Designing a nanobody against a bacterial single-stranded DNA-binding protein

This site posed the problem of covering exposed hydrophobic side chains on a set of strands while accommodating backbone polar groups, a neighbouring helix and a loop rich in charged residues.

Target sequence: MDLNKVMLIGRSTNTLQVKTIESTQSSVVNFTLATNRKYKNKDGNILEDAEYHRCVAYGNTAEILGKYLTKGKKIYLEGRLRTRKWQDSEGHDRFSTEIIVDNFIFLDSKVATTDEVELESGGFDFDDEIPF

Starting nanobody: EVQLQASGGGLVQPGGSLRLSCAASGITGNPNGMSWYRQAPGKQREVVATILISGFKLYQDSVEGRFTISRDMAKNTVYLQMNSLKPEDTAVYFCNAQLISDGLYQYWGQGTQVTVSS

In silico complex, binder last:
Amino acid sequence: MDLNKVMLIGRSTNTLQVKTIESTQSSVVNFTLATNRKYKNKDGNILEDAEYHRCVAYGNTAEILGKYLTKGKKIYLEGRLRTRKWQDSEGHDRFSTEIIVDNFIFLDSKVATTDEVELESGGFDFDDEIPF
Amino acid sequence: EVQLQASGGGLVQPGGSLRLSCAASGITGNPNGMSWYRQAPGKQREVVATILISGFKLYQDSVEGRFTISRDMAKNTVYLQMNSLKPEDTAVYFCNAQLISDGLYQYWGQGTQVTVSS
Repeated sequence: MDLNKVMLIGRSTNTLQVKTIESTQSSVVNFTLATNRKYKNKDGNILEDAEYHRCVAYGNTAEILGKYLTKGKKIYLEGRLRTRKWQDSEGHDRFSTEIIVDNFIFLDSKVATTDEVELESGGFDFDDEIPF
Repeated sequence: EVQLQASGGGLVQPGGSLRLSCAASGITGNPNGMSWYRQAPGKQREVVATILISGFKLYQDSVEGRFTISRDMAKNTVYLQMNSLKPEDTAVYFCNAQLISDGLYQYWGQGTQVTVSS
């Protein structure tokens, strides 16, 4: 019996753009979620690093995320990992691992107006656009 | 009509305990998550604990190990057991439910005051 499950709490690093997959007429959205962690090294210093996660949502989930998930908003999400093979503009094989979002809840209580929440690493963007 | 009724606040000394309850009525289906938030005077409302539809529990760092969120599915009630209370836990506590279906629906209960003072 196999298990493929991811659970994350983090903040979106970008504004979401909902797109329509013409073949299915279903909505899709891509976004990057940042998760920060603090840890203490052997010298007792507190260090902080960020991990960036490619997230994809489809259908109704994509529409709701596109409407309500803004840059810096804190979210719990869960889903499954999916690794895709694709070719870059030079014809090289590339592999990208994404999280397909199955469920989420928002954890911020703030009114979503203008609060640019300070992300540990700042505005991270992946430098390529992975095909749907 | 969906209503969330929070209760169980009060005045306690540091190191004491309280148990908050949030009874939900009028919800069709299961919320994706239910949470306890708190708001101290002059502060923004912040999430303290969340229990997800799966039963998975999330806690703010400052309360982990001291607070326990739980639910009674038969009573549609969510609880927050607060142990080893500190003065900095003083706040109005609110329960929240999020339902995600054809849209995003959030419901808030009335606050219940928790005061930790010697």

Numbering runs sequentially along each chain, without an antibody scheme. All structures and effects of substitutions were computed, and none was measured. Each variant was built on the reference, the best design at that point, and compared with it.

With N to D at position 32 and Q to N at position 98, the binder ranked far below the reference in predicted binding. Its N32 in CDR1 had hydrogen bonded to target N103, while its Q98 in CDR3 had rested on target I105 and F106 and hydrogen bonded to the F106 backbone. The shorter amide may have fallen short, but no reliable pose emerged to show this.

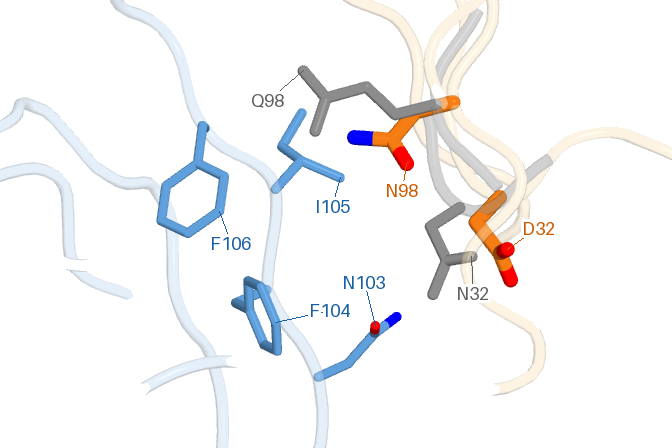
Binder N to D at 32 and Q to N at 98, overlaid on the earlier pose near target N103, I105 and F106, with old side chains gray, new ones orange and target residues blue. Dashes in these pictures mark polar contacts in a single prediction; the text counts only contacts that most of the models share.

Bearing Q to N at position 98 and L to F at position 104, the binder was predicted to bind much less strongly. Its L104 had lain against target Y68 and F106, where a rigid ring might fit poorly. Again the pose was uncertain, and the shared N98 was a suspect, though never tested alone.

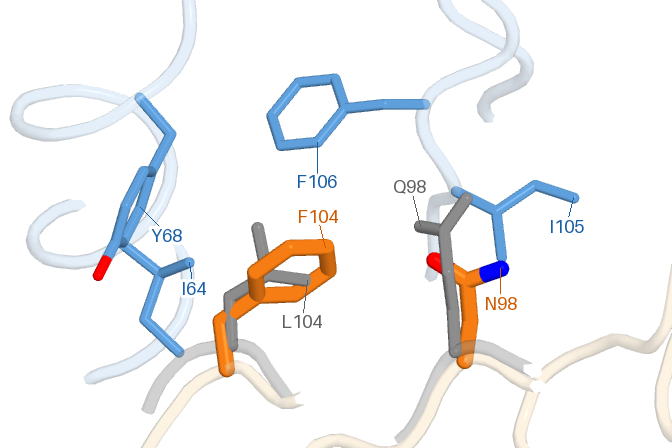
Binder Q to N at 98 and L to F at 104, overlaid on the earlier pose near target Y68, I105 and F106.

If N to M at position 32 and S to A at position 101 were made, binding would probably be compromised. Binder M32 touched target N103 but gave up the hydrogen bond, a plausible cost. Binder A101 kept its hydrogen bond to target N60, which used the binder's backbone.

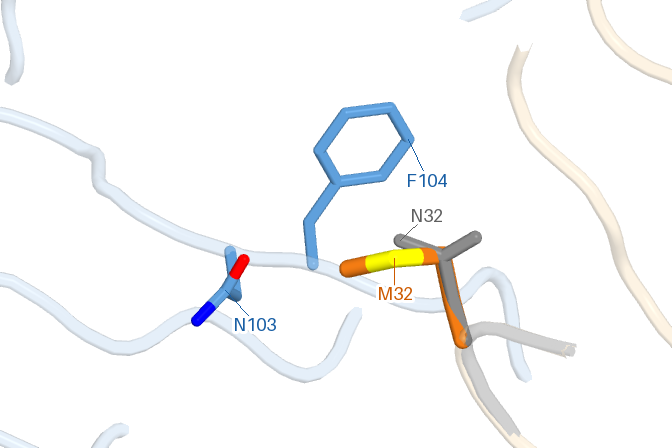
Binder N to M at 32 near target N103 and F104, with the old binder overlaid on the new pose.

Under N to S at position 32 and L to T at position 104, predicted affinity moved downward. Binder S32 still bonded to target N103, but the smaller, more polar T104 left target F106 and only grazed Y68. The pose shifted and binder Y105 took over those rings, while binder L58 lost target Y76 and binder S101 lost its bond to N60. Filling the vacancy apparently did not compensate.

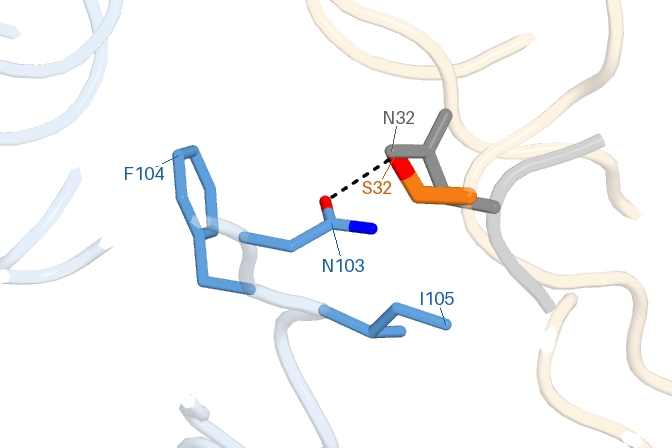
Binder N to S at 32 near target N103, F104 and I105.

Following S to K at position 54 and G to D at position 103, the modelled complex was more stable. Binder G103 had only brushed target I64, whereas D103 formed a salt bridge with K67 and both hydrogen bonded to and leaned on Y68. A carboxylate suits that pairing of amine and hydroxyl. Binder position 54 made no lasting contact either way, so D103 was the likelier cause, though not isolated. Both substitutions entered the reference.

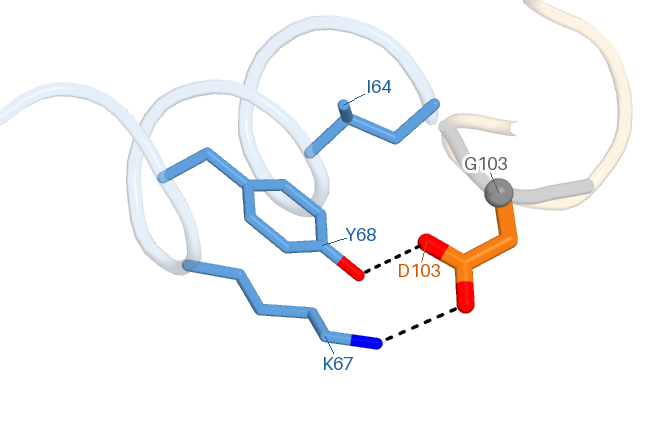
Binder G to D at 103 near target I64, K67 and Y68.

With G to A at position 33 and Q to R at position 98, the binder ranked far below the reference in predicted binding. No dependable pose remained. Binder G33 had just skimmed target I105, and a long, charged arginine may have been ill suited to replacing Q98 against target I105 and F106.

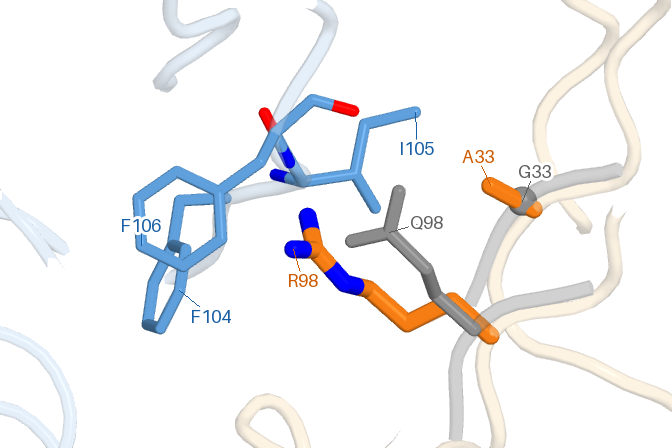
Binder G to A at 33 and Q to R at 98, overlaid on the earlier pose near target I105 and F106.

Bearing N to G at position 32 and D to N at position 103, the binder was expected to bind far more weakly. Its N32 by then only grazed target F104 and I105, while neutralising its D103 would forfeit the salt bridge to target K67. Glycine could also have loosened CDR1, and the unresolved pose left both explanations open.

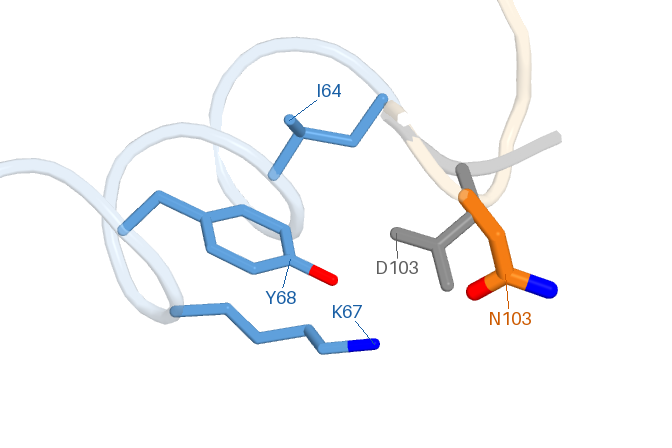
Binder D to N at 103, overlaid on the earlier pose near target K67 and Y68.

If G to H at position 29, N to R at position 30 and Q to M at position 106 were made, binding would probably be improved. Neither CDR1 position held a steady contact before or after. Binder M106 reached target V111, which glutamine had not, and framework Y37 settled against target D108. Methionine's flexible, nonpolar chain suits a valine neighbour, though credit could not be divided. All three were carried forward.

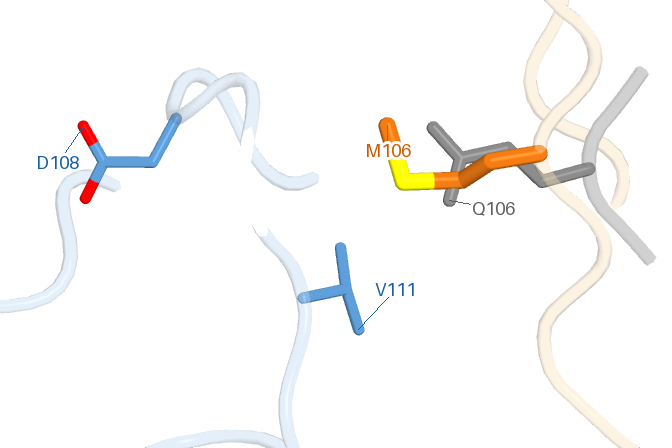
Binder Q to M at 106 near target D108 and V111.

Under T to D at position 50 and L to P at position 52, predicted affinity fell sharply, with no trustworthy pose. In CDR2, L52 had covered target Y76 and I105, and T50 had lightly touched I105 and L107. A charge beside those hydrophobic residues or a proline distorting the binder's backbone could each explain it.

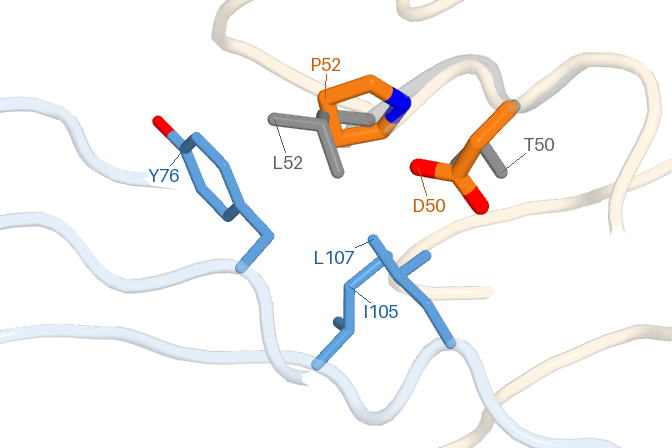
Binder T to D at 50 and L to P at 52, overlaid on the earlier pose near target Y76, I105 and L107.

Following Q to I at position 98 and S to L at position 101, the modelled complex was far less stable and its pose uncertain. Isoleucine could not reproduce glutamine's hydrogen bond to the target F106 backbone, and leucine may have crowded target N60. Shorter, charged and nonpolar replacements for binder Q98 had all fared badly, though always alongside another substitution.

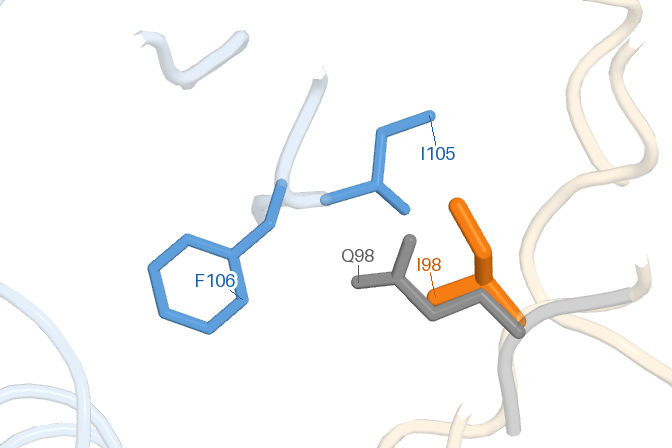
Binder Q to I at 98, overlaid on the earlier pose near target I105 and F106.

With F to L at position 56 and L to F at position 99, the binder ranked above the reference in predicted binding. Its F56 had rested on target M7, whereas L56 lay against Y76. Binder position 99 had no stable contact in either form. The pose shifted, letting binder Y37 hydrogen bond to the target D108 backbone and binder T50 meet L107. The smaller leucine may have allowed closer seating, although F99 could have acted indirectly. Both were kept.

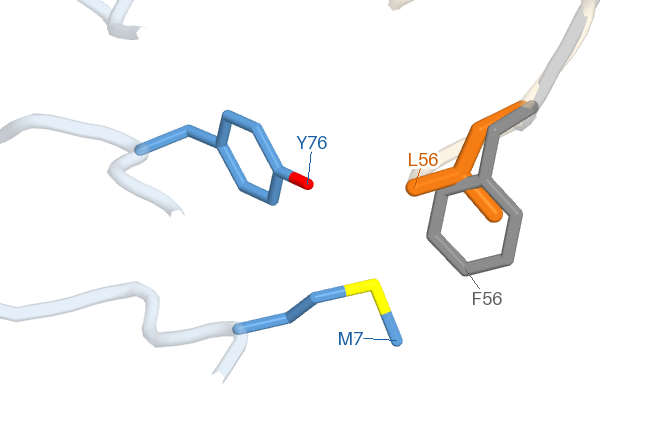
Binder F to L at 56 near target M7 and Y76, with the old binder overlaid on the new pose.

Bearing G to A at position 33, I to L at position 53 and D to N at position 102, the binder had about the same predicted strength. Its A33 added a methyl against target I105, L53 made no steady contact, and N102 brushed target N60 and I64 as aspartate had. In the shifted pose, binder K54 paired with target E78 but approached the like-charged K5, effects that may have cancelled. The reference stayed.

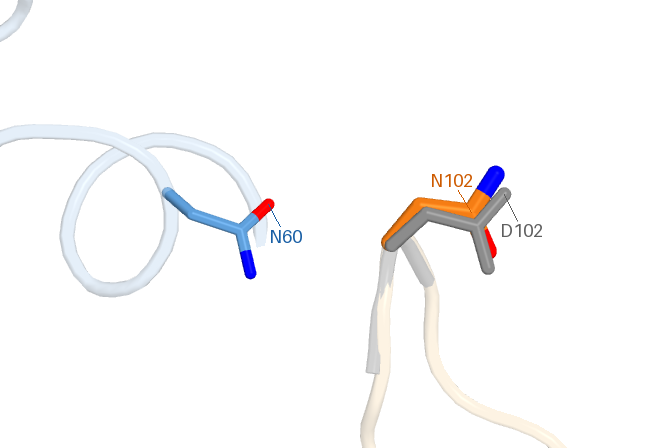
Binder D to N at 102 near target N60.

If only I to L at position 53 and D to N at position 102 were made, binding would probably be essentially untouched. The pose moved, but binder L53 still lacked a lasting contact and N102 only skimmed target N60 and I64, suggesting that its charge mattered little.

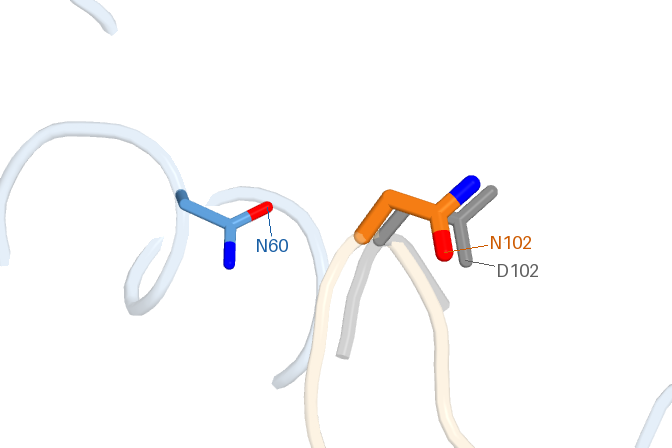
Binder D to N at 102 beside target N60.

Under G to A at position 33 and D to N at position 102, predicted affinity hardly moved. Binder N102 remained peripheral, and A33 gained target I105 as binder I100 lost it in a shifted pose, seemingly an even trade. Alanine's tolerance here pointed toward R98 as the cause of the earlier drop.

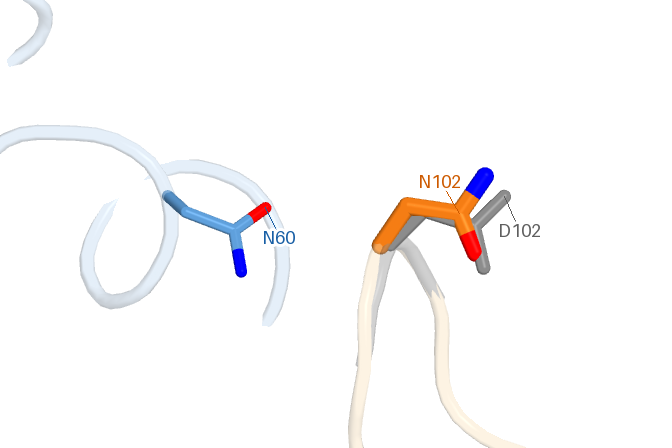
Binder D to N at 102 next to target N60.

Following G to V at position 33, L to Y at position 104 and Y to F at position 107, the modelled complex was much less stable, without a credible pose. Branched valine may have crowded target I105, and tyrosine may not have fitted leucine's place against target Y68 and F106. Binder Y107 had only grazed target V117, making it a less obvious cause.

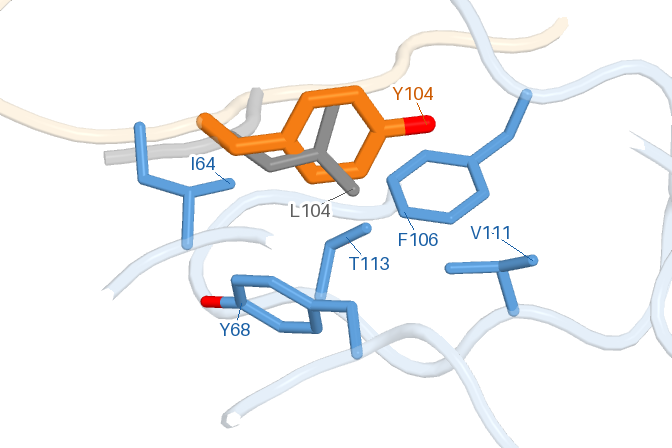
Binder L to Y at 104, overlaid on the earlier pose near target I64, Y68 and F106.

With L to F at position 56 and M to Y at position 106, the binder ranked below the reference in predicted binding. The pose shifted, and its F56 returned from target Y76 to M7. Binder M106 had by then only brushed the target loop, while Y106 lay on V111 and hydrogen bonded to the D108 backbone. Those gains did not explain the decline, which fitted a preference for leucine at binder position 56 without proving it.

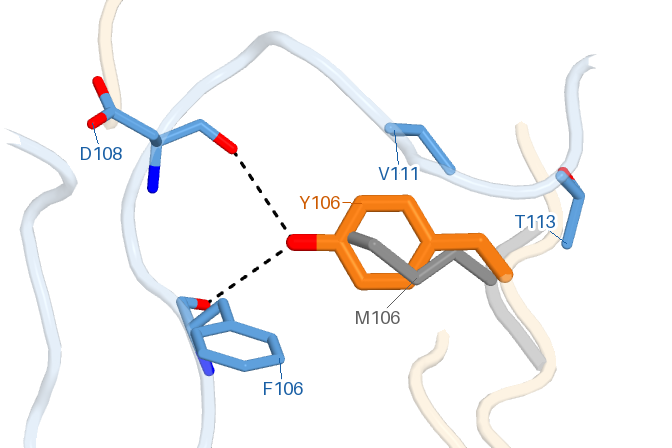
Binder M to Y at 106 near target D108 and V111.

The best design therefore carried H29, R30, K54, L56, F99, D103 and M106. It ranked far above the start in predicted binding, with a confidently modelled interface.

Final nanobody: EVQLQASGGGLVQPGGSLRLSCAASGITHRPNGMSWYRQAPGKQREVVATILIKGLKLYQDSVEGRFTISRDMAKNTVYLQMNSLKPEDTAVYFCNAQFISDDLYMYWGQGTQVTVSS

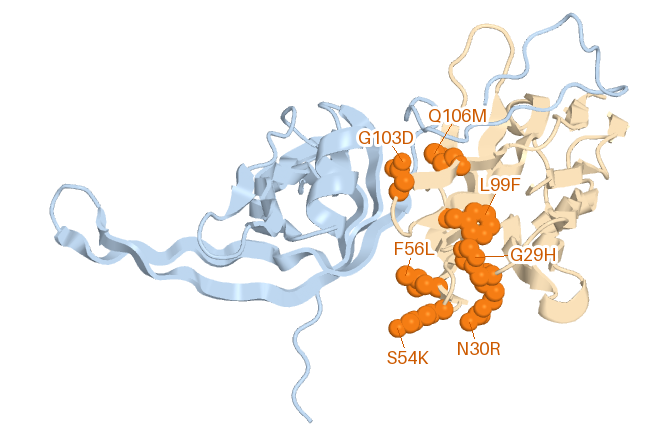
The final complex, with the target pale blue, the binder pale orange and side chains differing from the start as orange spheres.

The predictions favored aliphatic cover for the target's strands and nearby rings: binder L52, L56 and L58 around target Y76, binder I100 on F104 and I105, and binder L104 on Y68 and F106. They favored glutamine at binder position 98 to reach the F106 backbone, aspartate at 103 for target K67 and Y68, and serine at 101 beside N60. Framework Y37, R45, V47 and W108, with T50 of CDR2, held target L107 to S109. Conservative changes at binder positions 53 and 102, and alanine at 33, were tolerated. On evidence from combined substitutions, the changes to avoid were replacing binder Q98 or N32, neutralising D103, putting aromatic or small polar residues at 104, adding bulk at 101 or valine at 33, and introducing aspartate at 50 or proline at 52.